Biochemist: The target is a helix-turn-helix domain-containing protein from Ktedonobacterales: MSQRRSDVVLAPVMQSGDVPLLLLTITQAAQRLNVSRSLLYDLVLSGEMVSIKIKKARRIPVAELEAFIQKQLQGGKDDE

The starting antibody Fv, numbered sequentially along each chain, is: VH: QVQLQQSGAEVMKPGASVKISCKGTGYTFDDYNIEWVKQRPGHGLERIGEIEPYDGTTNYNEKFRGKATFTADKSSKTAYMQLSSLTSEDSAVYYCARINMAINSFDYWGQGTSVTVSS VL: DVLMTQTPLSLPVSLGDQASISCRSSQSYDGNDLNNSLEWYLQKPGQSPKLLIYKVSNRASGVPDRFSGSGSGTDFTLKISRVEAEDLGVYYCFQEYGSSMTFGGGTKLEIK

Structural biologist: All the structures and changes in binding here are predictions, not measurements.

Biochemist: Does the light-chain swap L:E96D make the binder less effective?

Structural biologist: No, it is predicted to be about equally effective. This shortens an acid in CDR-L3, but neither version has a reliable pose, so there are no contacts to interpret. The start remains the working design.

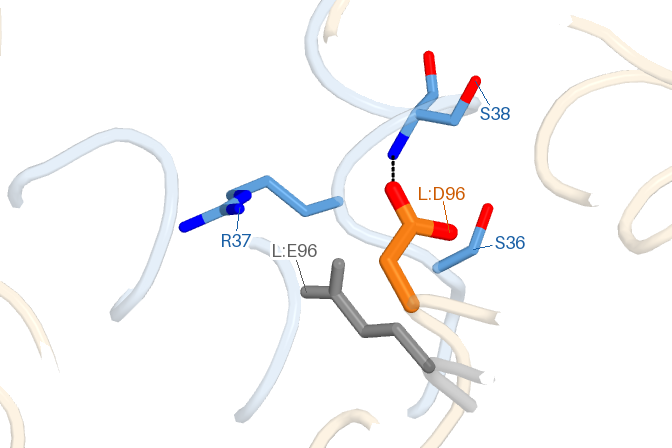
L:E96D, with the old side chain gray, the new one orange, and target Ser36, Arg37 and Ser38 blue. Throughout, dashed lines are the polar contacts of just the one model drawn; the text goes by what most predictions agree on, which may be fewer bonds.

Biochemist: On the heavy chain, is H:M101F an upgrade or a downgrade?

Structural biologist: Neither, a predicted sideways move. With methionine or an aromatic ring at this CDR-H3 position, the binder's placement stays uncertain. Methionine stays.

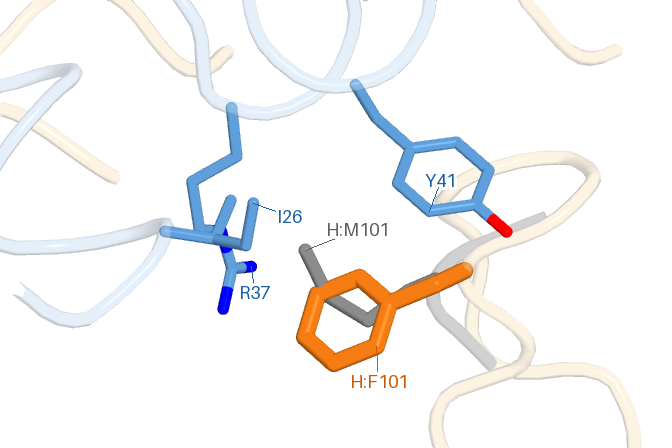
H:M101F with target Ile26, Arg37 and Tyr41.

Biochemist: Briefly, H:E52F + H:N59K and binding?

Structural biologist: Predicted to impair it, so both are dropped. CDR-H2 loses an acid and gains a base, but without a trustworthy pose the cause is unclear.

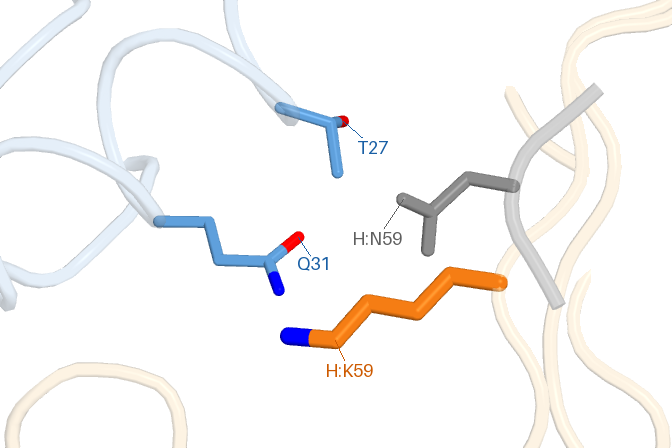
H:N59K with target Thr27 and Gln31.

Biochemist: Does H:I99F weaken binding?

Structural biologist: No, predicted binding improves, and this becomes the working design. A credible pose now appears, with H:Phe99 of CDR-H3 against target Arg37. The flat ring may suit arginine better than branched isoleucine does.

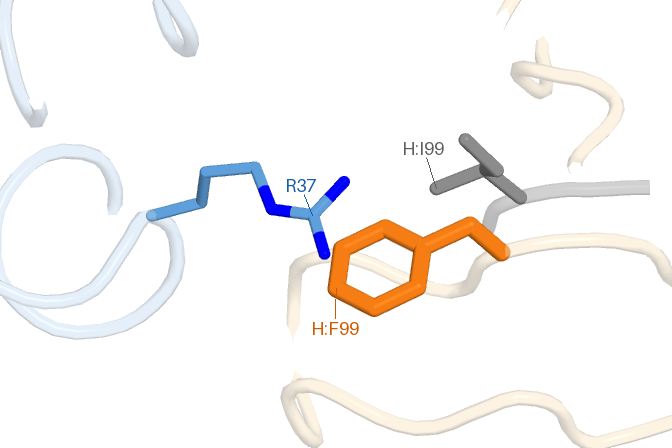
H:I99F with target Arg37.

Biochemist: Is H:Y54E + H:T57V a step up or down?

Structural biologist: A predicted step up, and both CDR-H2 swaps are kept. H:Glu54 lies against target Lys56 and Ala57 as the tyrosine did, but loses its hydrogen bond to the Lys56 backbone. H:Val57, like the threonine, rests on target Thr25. Elsewhere, H:Asn104 gains a hydrogen bond to the target's Arg37 backbone, while the H:Met101 backbone loses one to target Ser38. An acid near lysine could help, as could a greasier contact, but their effects can't be separated.

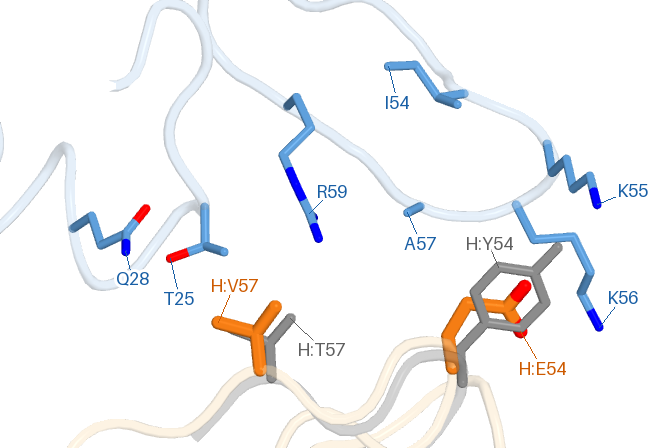
H:Y54E + H:T57V with target residues including Thr25, Lys56 and Ala57.

Biochemist: What does H:I103Y + L:S37Q do for binding?

Structural biologist: Little, in the prediction, so neither is kept. Position 103 in CDR-H3 has no lasting target contact either way, and the CDR-L1 residue merely goes from grazing target Ser36 to grazing Ser38. The H:Met101 backbone regains its Ser38 hydrogen bond without evident benefit.

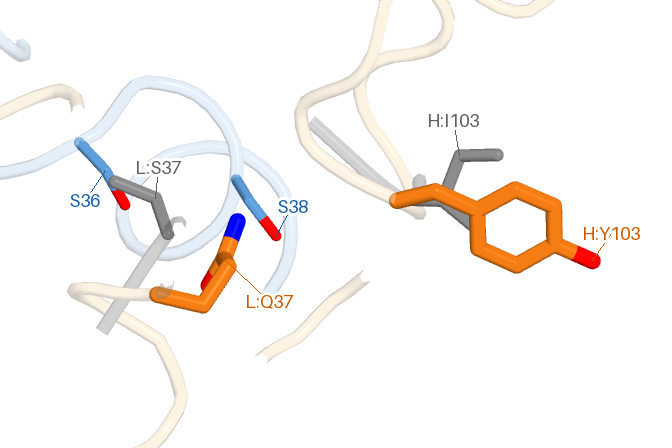
H:I103Y + L:S37Q with target Ser36 and Ser38.

Biochemist: Does H:V57I + L:E96D leave the binder less effective?

Structural biologist: Yes, far less by prediction, and the pair is discarded. L:Glu96 lies against target Ser36 and Arg37, holding the arginine by a salt bridge and a hydrogen bond to its backbone. Aspartate stays in contact but loses both bonds, plausibly for lack of reach. H:Asn104 also loses its bond to that backbone, and H:Ile57 only brushes target Thr25 and Arg59, where valine sat against Thr25. This variant alone can't apportion the blame.

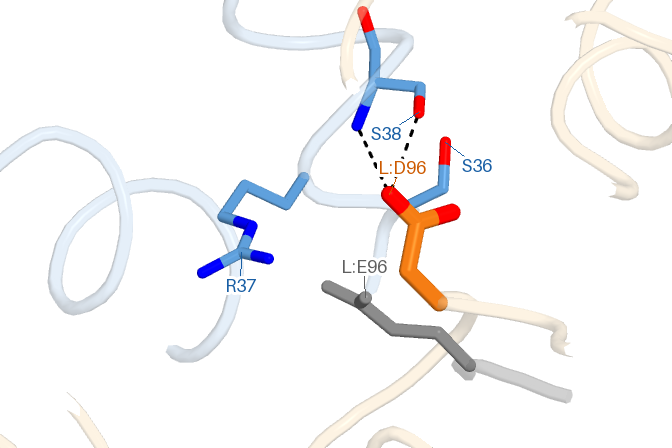
L:E96D with target Ser36, Arg37 and Ser38.

Biochemist: Is H:D55M an upgrade or a downgrade?

Structural biologist: A predicted upgrade, and it carries forward. This CDR-H2 position trades a salt bridge with target Arg59 for packing against target Ala57. Perhaps the nonpolar contact is worth more because forming an ion pair means stripping water from two charges.

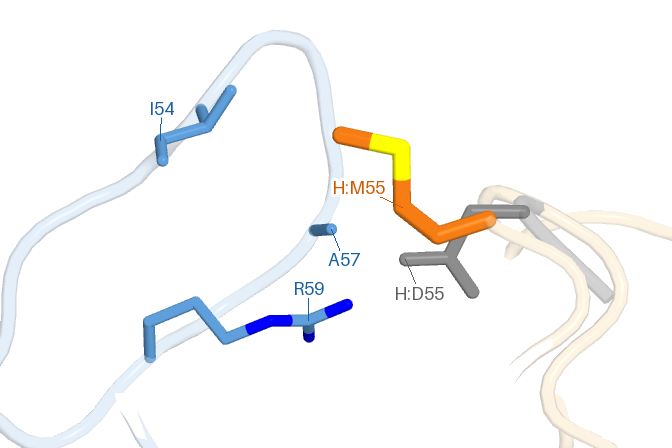
H:D55M with target Ile54, Ala57 and Arg59.

Biochemist: And H:A102K's effect on binding?

Structural biologist: Essentially none is predicted, so alanine stays in CDR-H3. Either residue hydrogen-bonds to target Ser38 through its backbone. Lysine adds contact with target Tyr41, but H:Asn104 loses its bond to the target's Arg37 backbone, which may offset that.

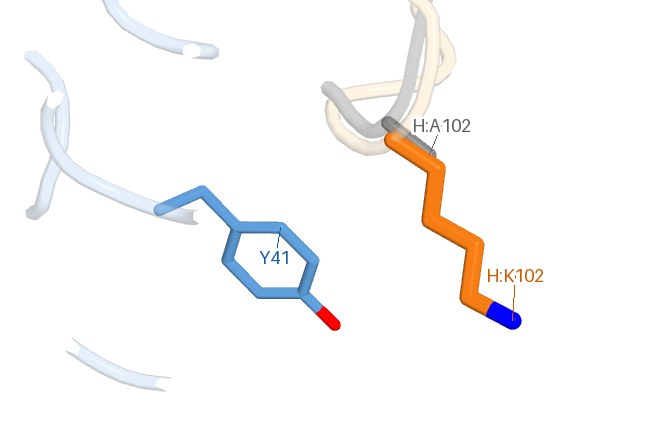
H:A102K with target Tyr41.

Biochemist: Does L:N36H cost any binding?

Structural biologist: No, computed binding is about level. This CDR-L1 asparagine only skims target Ser36, Ser38 and Leu39, and histidine makes no consistent contact, so little seems at stake. Asparagine stays.

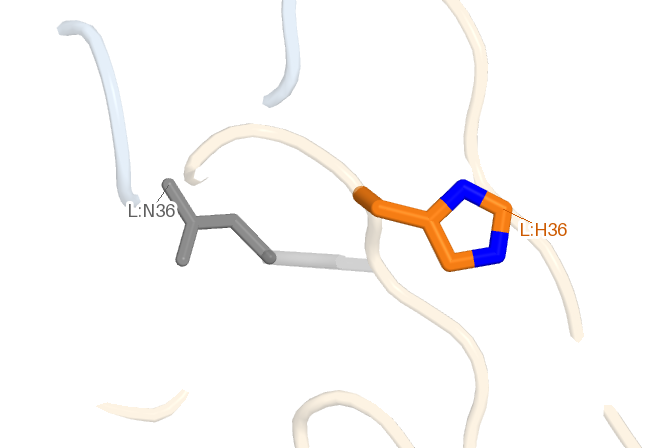
L:N36H, with the old binder laid onto the new pose and no target residue near enough to draw.

Biochemist: Is H:N33S a gain or a loss?

Structural biologist: A large predicted loss, so it is rejected. H:Asn33 in CDR-H1 lightly touches target Thr27, and serine loses that touch. So slight a contact doesn't explain so large a drop.

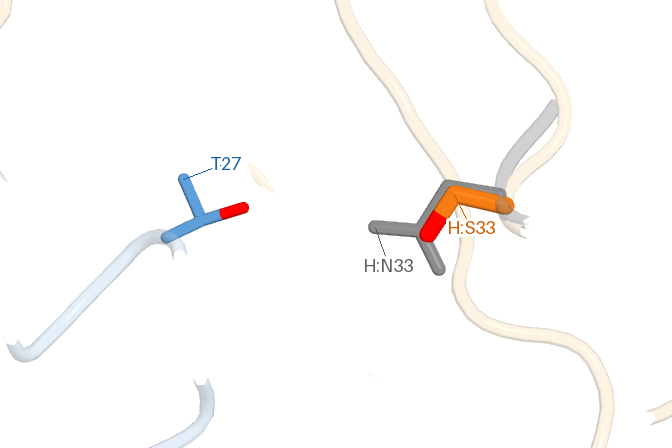
H:N33S with target Thr27.

Biochemist: Briefly, L:D33Q and binding?

Structural biologist: No real change is expected, and it isn't adopted. The CDR-L1 aspartate just grazes target Ser36 and Leu39, while glutamine finds no regular partner, suggesting a peripheral position.

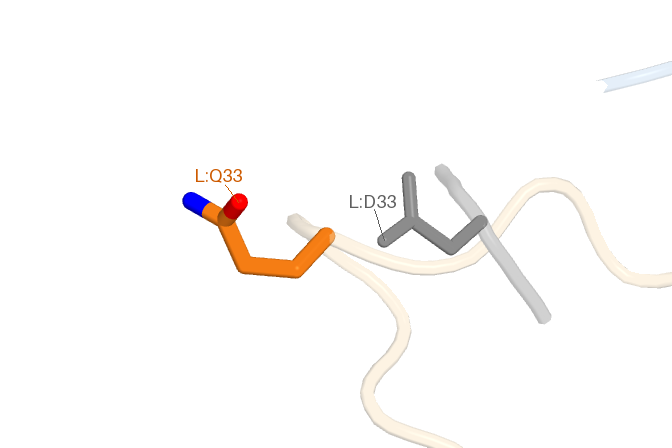
L:D33Q, with the old binder laid onto the new pose and no target residue within drawing range.

Biochemist: Does H:N104G + L:D30N make binding less effective?

Structural biologist: No, more effective in the model, and both join the working design. H:Asn104 in CDR-H3 hydrogen-bonds to the target backbone at Arg37 and Ser38 and leans on Ser38, which glycine hardly reaches. Position 30 in CDR-L1 has no stable contact before or after. The contacts don't explain the gain. Glycine might relax the loop, or losing the charge might help, but neither swap is tried alone.

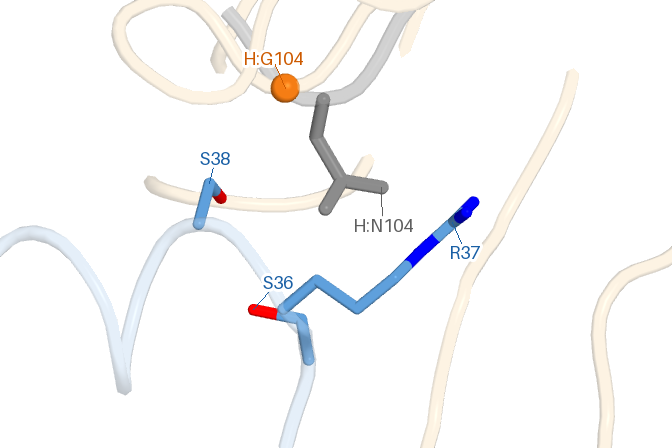
H:N104G with target Ser36, Arg37 and Ser38.

Biochemist: Is H:N33G an upgrade or a downgrade?

Structural biologist: A predicted downgrade, so asparagine stays. The faint contact with target Thr27 disappears again. Since both smaller residues do worse, asparagine may support the shape of the binding loops.

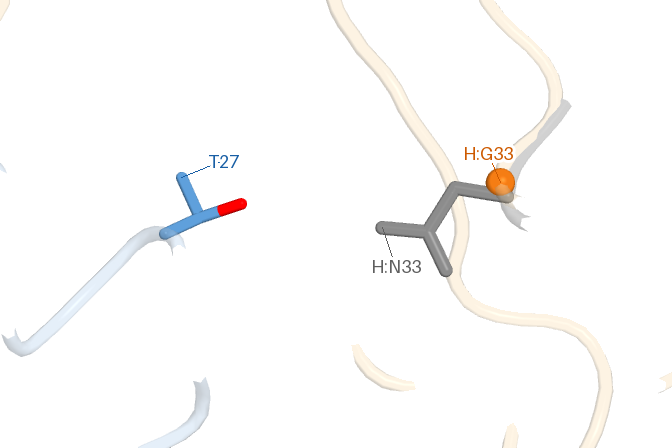
H:N33G with target Thr27.

Biochemist: How does H:F99Y affect binding?

Structural biologist: Hardly at all, by prediction. Both rings sit against target Arg37, so the hydroxyl appears to add nothing. Phenylalanine is retained.

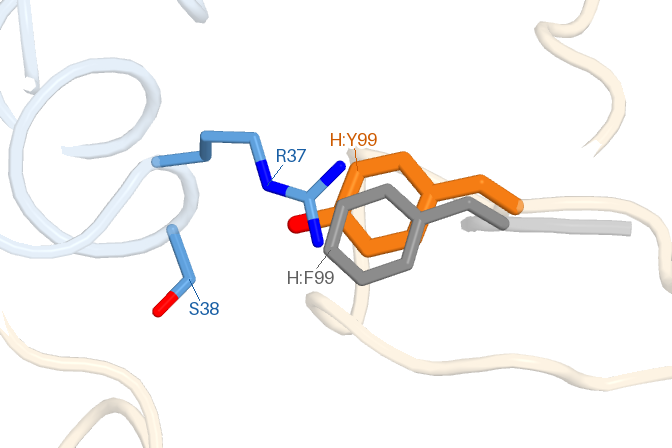
H:F99Y with target Arg37 and Ser38.

Biochemist: Does H:G104R + L:G98T weaken the binder?

Structural biologist: Yes, predicted binding falls sharply, and neither is kept. Where glycine grazed target Ser38, arginine contacts Ser38 and Tyr41 and forms a salt bridge with Asp42. H:Met55 also picks up target Ile54. But in CDR-L3, threonine loses L:Gly98's backbone-to-backbone hydrogen bond with target Val35 and only brushes Asn34. L:Glu96 loses its packing on target Ser36 and Arg37, along with its bond to the Arg37 backbone. The new contacts apparently can't make up for loosening CDR-L3, which either swap might cause.

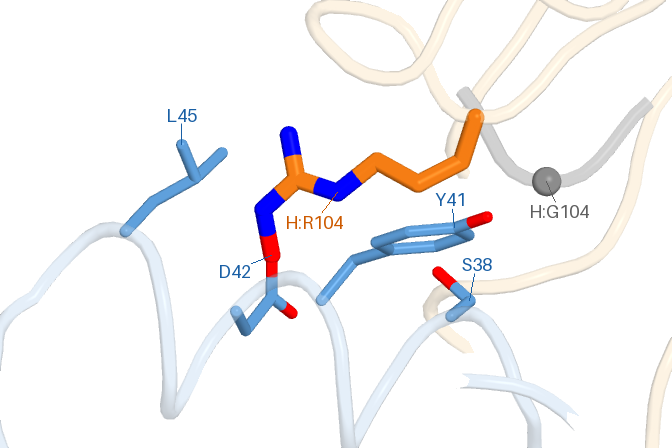
H:G104R with target Ser38, Tyr41, Asp42 and Leu45.

Biochemist: Is H:V57I alone a step up or down?

Structural biologist: Neither in the prediction, so valine stays. Both side chains rest on target Thr25. That points to L:E96D as the likelier cause of their earlier joint loss, although the background has changed. Its neutral showing at the outset may reflect having no settled pose to disrupt.

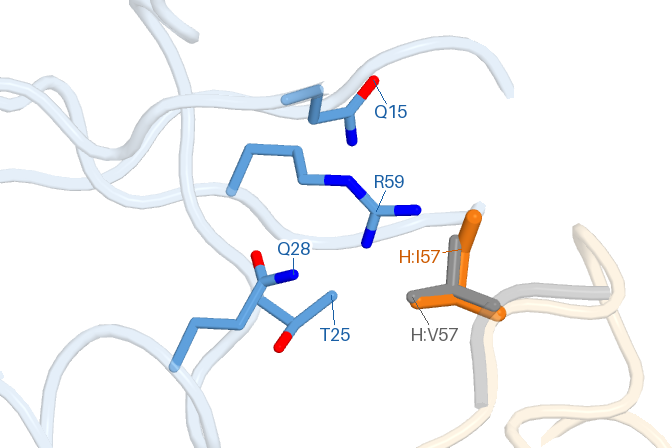
H:V57I with target Gln15, Thr25, Gln28 and Arg59.

Biochemist: Which design comes out best?

Structural biologist: The one carrying H:Y54E + H:D55M + H:T57V + H:I99F + H:N104G + L:D30N. It has a confidently modelled interface and is predicted to bind far better than the start: VH: QVQLQQSGAEVMKPGASVKISCKGTGYTFDDYNIEWVKQRPGHGLERIGEIEPEMGVTNYNEKFRGKATFTADKSSKTAYMQLSSLTSEDSAVYYCARFNMAIGSFDYWGQGTSVTVSS VL: DVLMTQTPLSLPVSLGDQASISCRSSQSYNGNDLNNSLEWYLQKPGQSPKLLIYKVSNRASGVPDRFSGSGSGTDFTLKISRVEAEDLGVYYCFQEYGSSMTFGGGTKLEIK

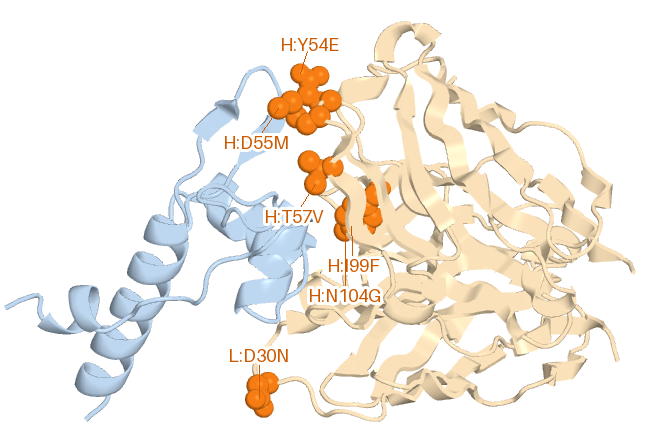
The final complex, with the target pale blue, the binder pale orange and the side chains changed from the start as orange spheres.

Biochemist: So what does this target want from a binder?

Structural biologist: The predictions favor surrounding target Arg37 with acids and packing surfaces. H:Glu35, H:Glu50 and L:Glu96 form salt bridges with it, despite the like charge of H:Arg47 nearby. An aromatic ring at H:99 lies against it, as do L:Met101 and H:Met101, the latter also reaching target Ile26 and Tyr41.

Farther out, the model pairs opposite charges: H:Asp31 with target Lys56, H:Glu52 with target Arg59, and L:Lys55 with target Asp42. It favors nonpolar side chains beside target Ala57 and Thr25, with methionine at H:55 and valine or isoleucine at H:57. Asparagine is preferred at H:33, and glycine at L:98 and H:104, though the evidence for the glycines comes from paired swaps.

The predictions argue against shrinking H:Asn33, shortening L:Glu96, or adding contacts at the expense of CDR-L3's hold on the target backbone at Val35 and Arg37.